# Changing an antibody Fv against TsaE

The target was bacterial tRNA threonylcarbamoyladenosine biosynthesis protein TsaE: MEIKIQSLEQIHEAAREFISAMGDNTVFALYGKMGAGKTTFVKALCEELGVSDVITSPTFAIVNEYRSDEGGELIYHFDFYRIKKLSEVYDMGYEDYFYSGALCFIEWPELVEELLPGDAVKVTIEELEDGTRKIVIND

The starting Fv, numbered sequentially along each chain, was: VH: QVQLKESGPGLVAPSQSLSITCTVSGLSISDYGFNWVRQPPGKGLEWLGMIYFNGIIRYNSTLKSRLSISKDNSKSQIFLKMNSLQTIDDARYYCVRQETRQKIIDYWGQGTLVTVSA VL: QAVVTQESALTTSPGETVTLTCRSSTGAVTDKNNANWVQEKPDHLFTGLIGATNIRIPGVPARFSGSLIGDKAALTITGAQTEDEAIYFCALTSSRRTVFGGGTKLTVL

Co-folded model of the target and the binder:
């Protein structure tokens, strides 16, 4: 499945389309170059899922936890960019997040590839030559 | 030896609430997920919901407004509450273990029969 | 919402190999569907057989095996026995729900 974002104005429409395509999956691994729009897209996803809190990148915490205002769905947003060793991921207790049934959006998943659940959904986000963002759900 | 045993009221009046307790022996429930499943007389199986090892709960979307699942790790018990019962809720209700990483549904309780009648 | 479909009934004989199938209305069944197989015997006795598509639950006889065949999950009984006469349910399990099939009544004559 493919979703295109021609401009930032359309990011919330793209987020709604992604949400309707998530199905029964909860763990999403977001692949893409720095600056491809991963964090911006996760912010839009959280907002469309009903998070009213300030949504920031989990750069130093590795993981941020959000809860939707309605229904109370638990959302974890990971950014593994700054990890040096897999032992850091083991030490945080990653299994308590990935296998929890909570919604997980994982940036820089290539750094923890061998730890991803077998049913994690691979998502690629890339910038095209004309500046359009292309989101591909590989499930 | 792992055993799951459901305990419920047997008979429930229409429009009243159902409470069922699953008591687990032979393991720590804090390491596993647990499902609630029912079988109406002469029919197949219907999934009601589950509770994850960490307390996250998922419900059958068509029944969600009437269901509540919880647990007490210290008592090795999982609880099901269902509101506004009608005769269509007549069933045998089962507690079912789910292994966390591979989602294997392995151990079933014997079930408890619930009949909704005036 | 997904519908999981199984044969309503199958008949076999002692010593024969029989295969039960499990299909999803939403697409091909894969390892990501975490297919589970459960046996129902009188009186309302449920026993897990197979989980994660092909993992035999401890204590289950070796004649029971799970696999994927084409777009379907499959339970194969190699050398069926009279005590295998039962109803067999398939369940497809995700992080958000479990969906049961309608069950297959297996008769062993």
């Amino acid at each position: 499945m493919e979703i295109k974002i021609q401009s930032l104005e359309q990011i919330h429409e793209a987020a709604r389309e992604f949400i309707s395509a998530m199905g029964d999956n909860t763990v999403f691994a977001l692949y893409g170059k720095m600056g491809a729009g991963k964090t911006t897209f996760v912010k839009a996803l959280c907002e469309e899922l009903g998070v009213s809190d300030v949504i920031t990148s989990p750069t130093f915490a590795i993981v941020n936890e959000y809860r939707s205002d309605e229904g109370g769905e638990l959302i974890y947003h990971f950014d593994f960019y700054r990890i040096k060793k897999l032992s850091e991921v083991y030490d945080m207790g990653y299994e308590d997040y990935f296998y929890s049934g909570a919604l997980c959006f994982i940036e820089w998943p290539e750094l923890v590839e061998e730890l991803l659940p077998g049913d994690a959904v691979k998502v690629t986000i890339e910038e095209l030559e004309d500046g359009t963002r292309k989101i591909v759900i590989n499930d | 030896q792992v055993q799951l045993k459901e305990s419920g009221p047997g008979l429930v009046a229409p429009s009243q609430s159902l409470s069922i307790t699953c008591t687990v022996s032979g393991l720590s429930i804090s390491d596993y997920g647990f499902n609630w499943v029912r079988q109406p007389p002469g029919k197949g199986l219907e999934w009601l919901g589950m509770i994850y090892f960490n307390g996250i709960i998922r419900y059958n979307s068509t029944l969600k407004s009437r269901l509540s699942i919880s647990k007490d790790n210290s008592k090795s018990q999982i609880f099901l509450k269902m509101n506004s019962l009608q005769t269509i809720d007549d069933a045998r209700y089962y507690c079912v273990r789910q292994e966390t990483r591979q989602k294997i549904i392995d151990y079933w309780g014997q079930g408890t029969l619930v009949t909704v009648s005036a | 919402q997904a519908v999981v479909t199984q044969e309503s009934a199958l008949t076999t004989s002692p010593g024969e190999t029989v295969t039960l199938t499990c299909r999803s209305s939403t697409g091909a069944v894969t390892d990501k569907n975490n297919a589970n197989w459960v046996q129902e015997k009188p009186d309302h006795l449920f026993t897990g057989l197979i989980g994660a598509t092909n993992i035999r639950i401890p204590g289950v006889p070796a004649r029971f095996s799970g696999s994927l065949i084409g777009d379907k999950a499959a339970l194969t009984i190699t050398g069926a026995q009279t005590e295998d006469e039962a109803i067999y349910f398939c369940a497809l399990t995700s992080s958000r729900r479990t969906v049961f099939g309608g069950g297959t009544k297996l008769t062993v004559l």

Every structure and outcome here was predicted, and none was measured.

## VL Lys32Asn/Ser94His/Ser95Arg

Predicted binding was greatly reduced by VL Lys32Asn/Ser94His/Ser95Arg, so the starting Fv remained the working design. Lys32 in CDR-L1 had formed a salt bridge with target Asp139, while the CDR-L3 serines had hydrogen-bonded to target Asp24 and Thr26. Larger side chains may have crowded these polar contacts, but the mutant could not be placed reliably.

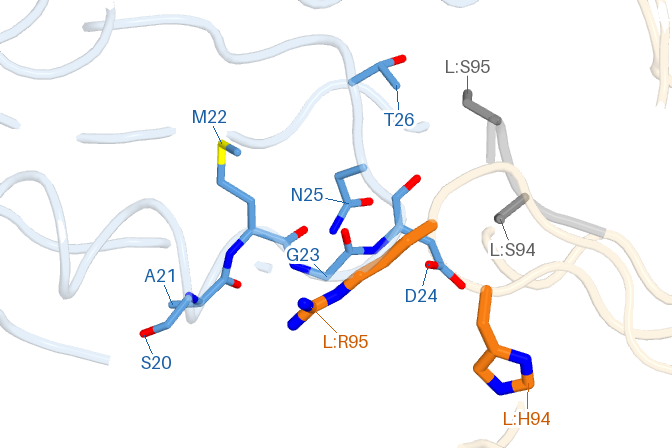
VL Ser94His/Ser95Arg is overlaid on the earlier pose, with old side chains gray, new ones orange and target residues, including Asp24 and Thr26, blue. These views use one predicted model apiece and draw its polar contacts as dashes; the text follows the consensus of the predictions, so the two can differ.

## VL Ser95Thr

With VL Ser95Thr alone, predicted affinity fell. Threonine touched target Thr26 and Gly101 but lacked serine's hydrogen bond to Thr26. Both side chains carry a hydroxyl, so the extra methyl group probably made the fit less favorable.

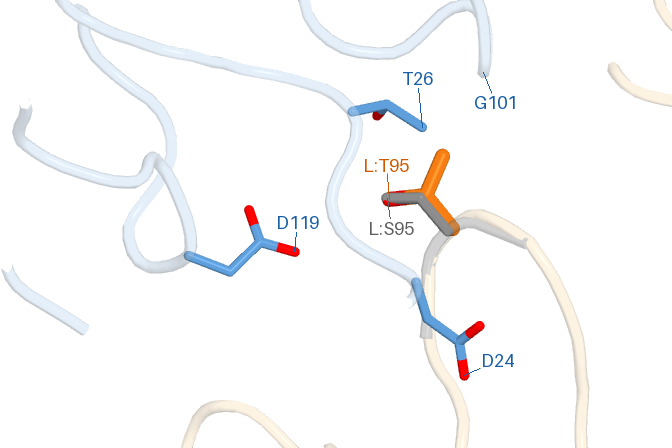
VL Ser95Thr is shown with target Asp24, Thr26, Gly101 and Asp119.

## VH Phe53Leu/Arg101Trp and VL Asn34His

VH Phe53Leu/Arg101Trp with VL Asn34His was predicted to weaken binding sharply. In CDR-H2, Phe53 had rested against target Asp96, Tyr99 and Ser100, whereas leucine found no stable contact. Trp101 in CDR-H3 still met target Glu95 and Tyr99 but could not form arginine's salt bridge to Glu95. His34 in CDR-L1 made fuller contact with target Asp119, apparently without compensating.

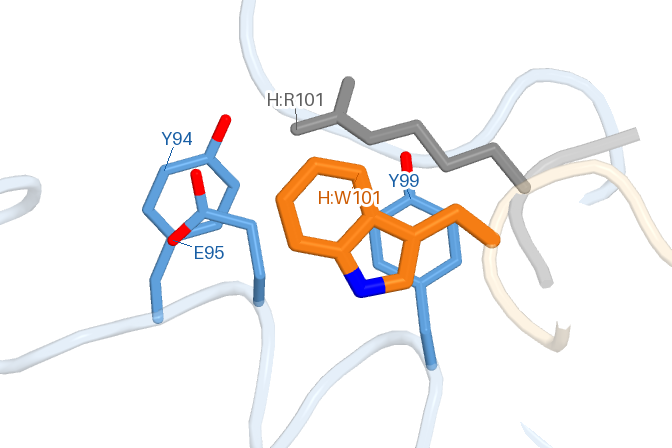
VH Arg101Trp is shown with target Tyr94, Glu95 and Tyr99.

## VH Arg58Asn and VL Ser94His

Pairing VH Arg58Asn with VL Ser94His greatly reduced predicted binding. Arg58 in CDR-H2 had made a salt bridge to target Glu73 and a hydrogen bond to the target Gly101 backbone. Asparagine may have been too short, or histidine too bulky beside target Asp24, but no dependable pose emerged to settle this.

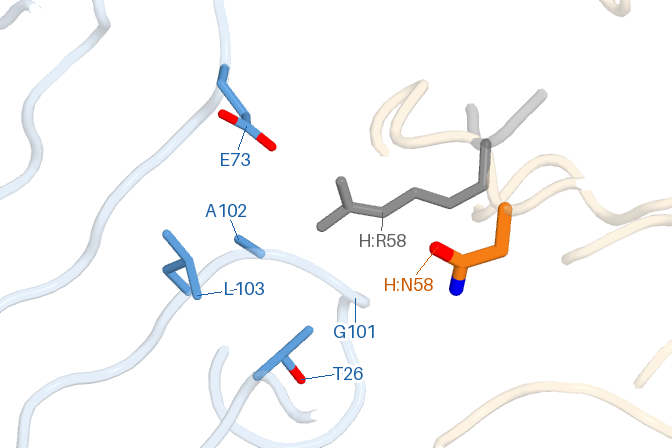
VH Arg58Asn appears near target Glu73 and Gly101.

## VH Arg101Ser/Lys103Arg and VL Ser95Gly

Predicted affinity fell for VH Arg101Ser/Lys103Arg with VL Ser95Gly. Arg103 in CDR-H3 kept the salt bridge to target Asp119 and reached target Tyr99, and VL Arg96 gained a backbone hydrogen bond with target Asp24. However, the new serine and glycine only grazed the surface, giving up the bonds to target Glu95 and Thr26, and VH Phe53 lost contact with target Tyr99. The losses seemed to outweigh the gains.

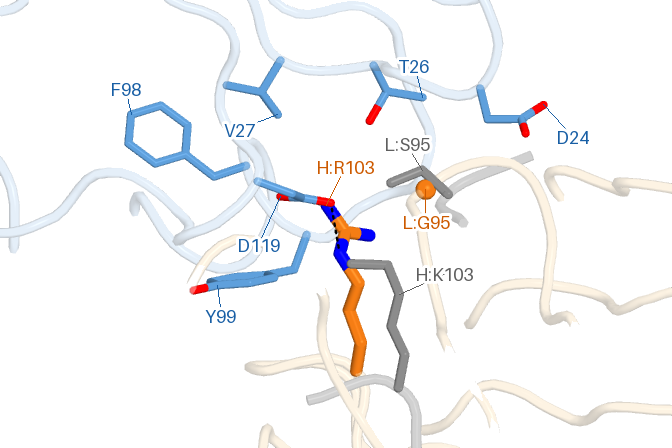
VL Ser95Gly and VH Lys103Arg are drawn with target Asp24, Thr26, Tyr99 and Asp119.

## VH Ile56Val

VH Ile56Val improved predicted binding, and this mutant became the working design. One carbon smaller, the CDR-H2 side chain still lay against target Leu74, Gly101 and Ala102 but no longer met Ser100. A compact hydrophobic group may have fitted more easily, although the contacts alone did not explain the gain.

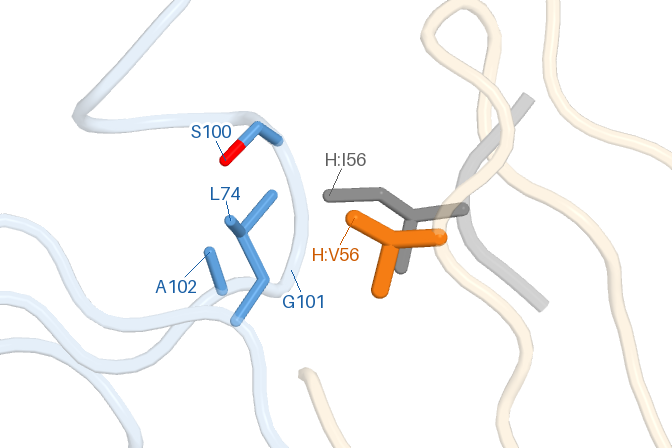
VH Ile56Val is shown with target Leu74, Ser100, Gly101 and Ala102.

## VH Arg58Lys/Arg101Thr and VL Asp31Lys

With VH Arg58Lys/Arg101Thr and VL Asp31Lys, predicted affinity rose, and all three changes were carried forward. VH Lys58 kept the hydrogen bond to the target Gly101 backbone, and VH Thr101 stayed against target Tyr99. The arginines' salt bridges to target Glu73 and Glu95 disappeared, so neither appeared essential.

In CDR-L1, Lys31 reached target Gly118, where aspartate had made no lasting contact. VL Ser95 also gained a hydrogen bond to target Asp119. Replacing a negative charge with a positive one may have suited this acidic region, but no change was tested alone.

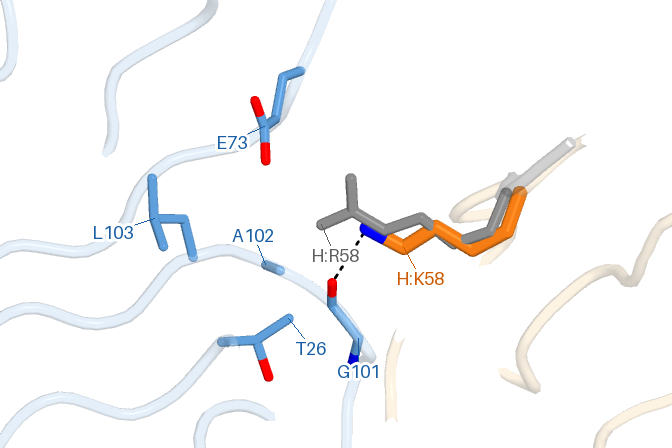
VH Arg58Lys appears with target Glu73, Gly101 and Ala102.

## VH Tyr52Gly and VL Ser95Glu/Arg96Ala

VH Tyr52Gly combined with VL Ser95Glu/Arg96Ala was predicted to weaken binding severely. Tyr52 in CDR-H2 had covered target Ser100 and Gly101, and Arg96 in CDR-L3 had bonded to target Glu73 and the Asn25 backbone. The mutant had no reliable pose. Removing both large side chains probably hurt, and VL Glu95 may have repelled target Asp119.

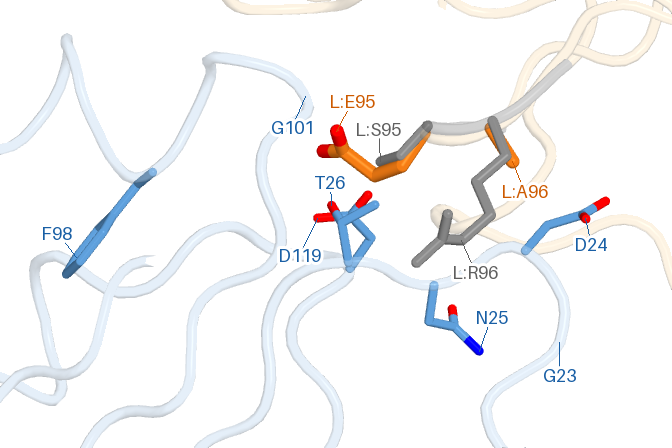
VL Ser95Glu/Arg96Ala is overlaid on the earlier pose beside target Asp24, Asn25, Thr26 and Asp119.

## VH Tyr52Phe and VL Ser95Thr

For VH Tyr52Phe with VL Ser95Thr, predicted affinity fell steeply. Phenylalanine still met target Ser100 and Gly101, and threonine hydrogen-bonded to target Thr26 and Asp119 while touching further residues. Yet the pose shifted, and VH Phe53 and Thr101 both lost target Tyr99. The new contacts may have come at the expense of a better overall arrangement.

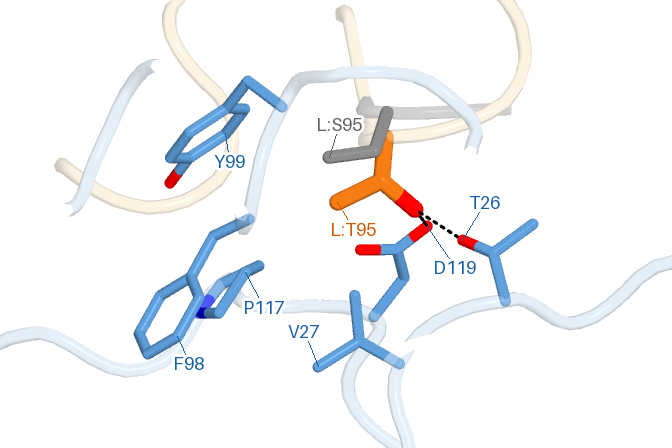
VL Ser95Thr is shown near target Thr26, Tyr99 and Asp119, with the old binder overlaid on the new pose.

## VH Phe53Leu/Thr100Tyr and VL Lys31Ser

VH Phe53Leu/Thr100Tyr with VL Lys31Ser left predicted binding much reduced. Tyr100 in CDR-H3 gained a hydrogen bond to target Glu95 and fuller contact with Tyr99. However, VH Leu53 only brushed target Asp96, VL Ser31 lost target Gly118, and VL Ser95 lost its bond to target Asp119. Leucine again failed to reproduce the contacts of VH Phe53, suggesting that the flat ring mattered.

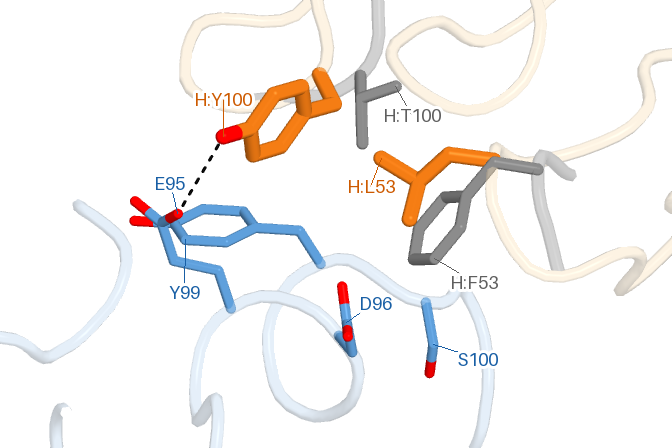
VH Phe53Leu/Thr100Tyr is drawn with target Glu95, Asp96, Tyr99 and Ser100.

## VH Tyr52Arg

On its own, VH Tyr52Arg caused a large fall in predicted affinity. The complex could not be modelled with confidence. A flexible, charged side chain was probably a poor substitute for a ring lying against target Ser100 and Gly101.

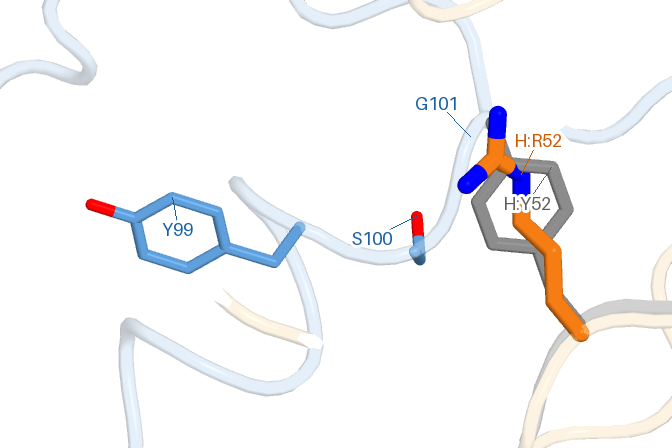
VH Tyr52Arg appears beside target Tyr99, Ser100 and Gly101.

## VH Asn54Gly and VL Lys32Arg

VH Asn54Gly with VL Lys32Arg was predicted to strengthen binding, and both entered the working design. Where lysine had simply touched the target, arginine formed a salt bridge with target Asp139 and hydrogen bonds to the Asp119 and Ala120 backbone, as its broad guanidinium group allows. Gly54 in CDR-H2 gave up contact with target Ser100, which VH Val56 picked up. Either change could have supplied the gain.

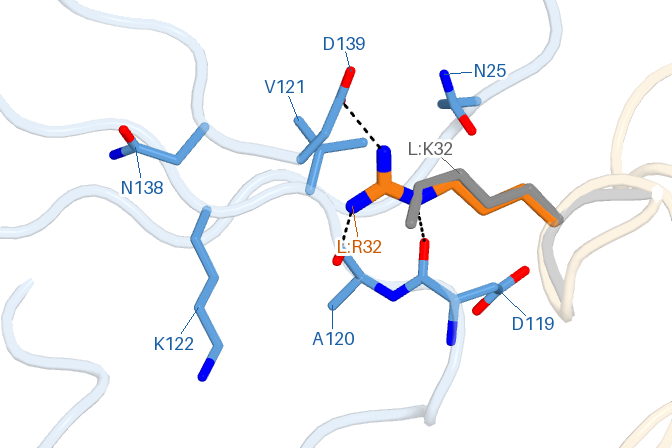
VL Lys32Arg is shown with target Asp119, Ala120, Val121 and Asp139.

## VL Ser94Pro

Predicted binding was sharply reduced by VL Ser94Pro. Serine's contact with target Asp24 vanished, as did the hydrogen bond from neighboring VL Ser95 to target Asp119. Proline restricts the backbone and may have distorted CDR-L3.

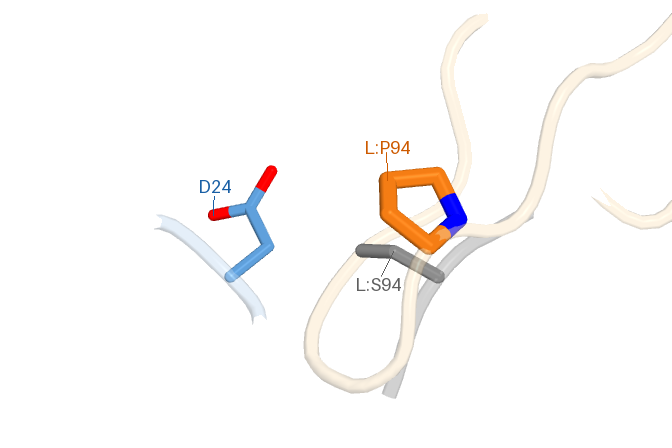
VL Ser94Pro is drawn beside target Asp24.

## VH Thr101Glu and VL Arg32Lys

After VH Thr101Glu and VL Arg32Lys, predicted binding was essentially unchanged, and the working design was kept. VH Glu101 still touched target Tyr99, though it sat near the like charge of target Glu95. VL Lys32 met target Asn25 and Asp119 without arginine's hydrogen bonds or salt bridge. These contacts did not explain the neutral result, which cautioned against crediting VL Arg32 alone for the earlier gain.

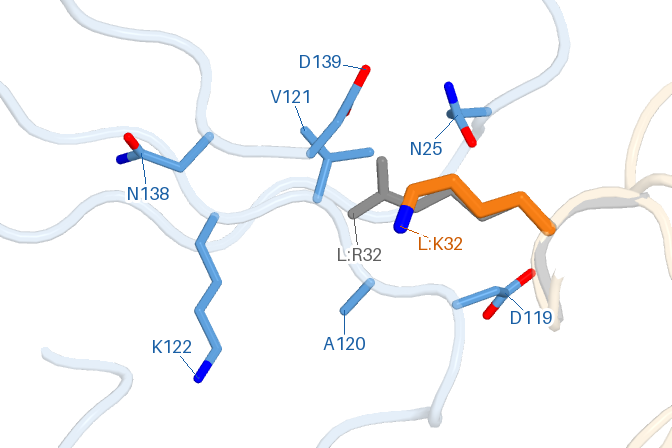
VL Arg32Lys appears with target Asn25, Asp119, Ala120 and Asp139.

## VH Val56Leu/Thr100Leu and VL Lys31Leu

Predicted affinity fell markedly with VH Val56Leu/Thr100Leu and VL Lys31Leu. VH Leu56 traded target Ser100 for Ala102, while VH Leu100, like threonine, hardly reached target Tyr99. VL Leu31 lost target Gly118, and the bond from VL Ser95 to target Asp119 disappeared. The same losses had accompanied VL Lys31Ser, suggesting that lysine helped seat this region.

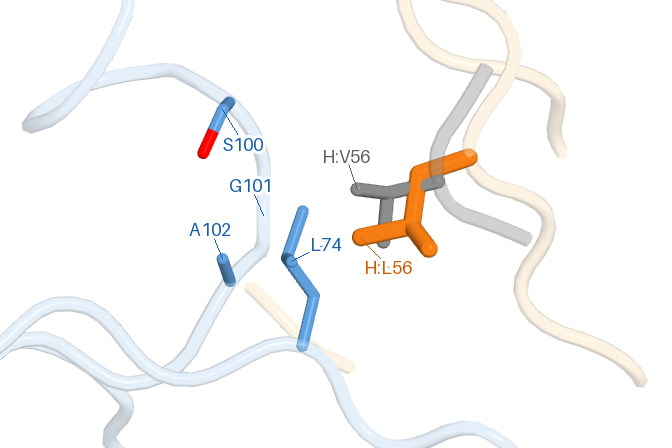
VH Val56Leu is shown with target Leu74, Ser100, Gly101 and Ala102.

## The resulting design

The best design carried VH Asn54Gly/Ile56Val/Arg58Lys/Arg101Thr and VL Asp31Lys/Lys32Arg. Its predicted binding was greatly improved over the start, and its interface was modelled with confidence.

Its sequence was: VH: QVQLKESGPGLVAPSQSLSITCTVSGLSISDYGFNWVRQPPGKGLEWLGMIYFGGVIKYNSTLKSRLSISKDNSKSQIFLKMNSLQTIDDARYYCVRQETTQKIIDYWGQGTLVTVSA VL: QAVVTQESALTTSPGETVTLTCRSSTGAVTKRNNANWVQEKPDHLFTGLIGATNIRIPGVPARFSGSLIGDKAALTITGAQTEDEAIYFCALTSSRRTVFGGGTKLTVL

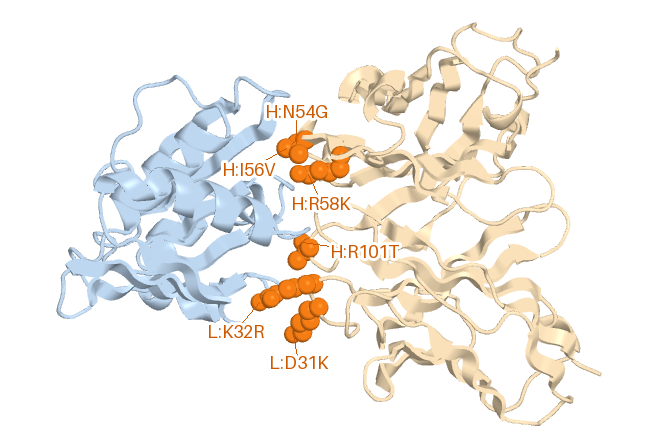
The final complex is shown with the target pale blue, the binder pale orange and side chains that differ from the start as orange spheres.

## What TsaE wanted from a binder

The predictions favored positive side chains facing the target's acidic residues: VL Arg96 at Glu73, VL Arg97 at Asp24 and VH Lys103 at Asp119, though none was tested alone. They also favored a basic CDR-L1, with lysine at VL 31 and arginine or possibly lysine at VL 32. Serines were preferred at VL 94 and 95, the latter hydrogen-bonding to target Thr26 and Asp119.

Around target Tyr99, Ser100 and Gly101, the favored arrangement combined aromatic VH Tyr52 and Phe53, compact Val56, and Lys58 as a hydrogen-bond donor. Glycine was accommodated at VH 54, and VH 101 did not need a positive charge.

The predictions argued against replacing the CDR-H2 aromatics, enlarging VL Ser95, or putting proline or histidine at VL 94, although much of that evidence came from combined changes. Added contacts did not raise predicted affinity when VH Phe53 lost its hold on target Tyr99.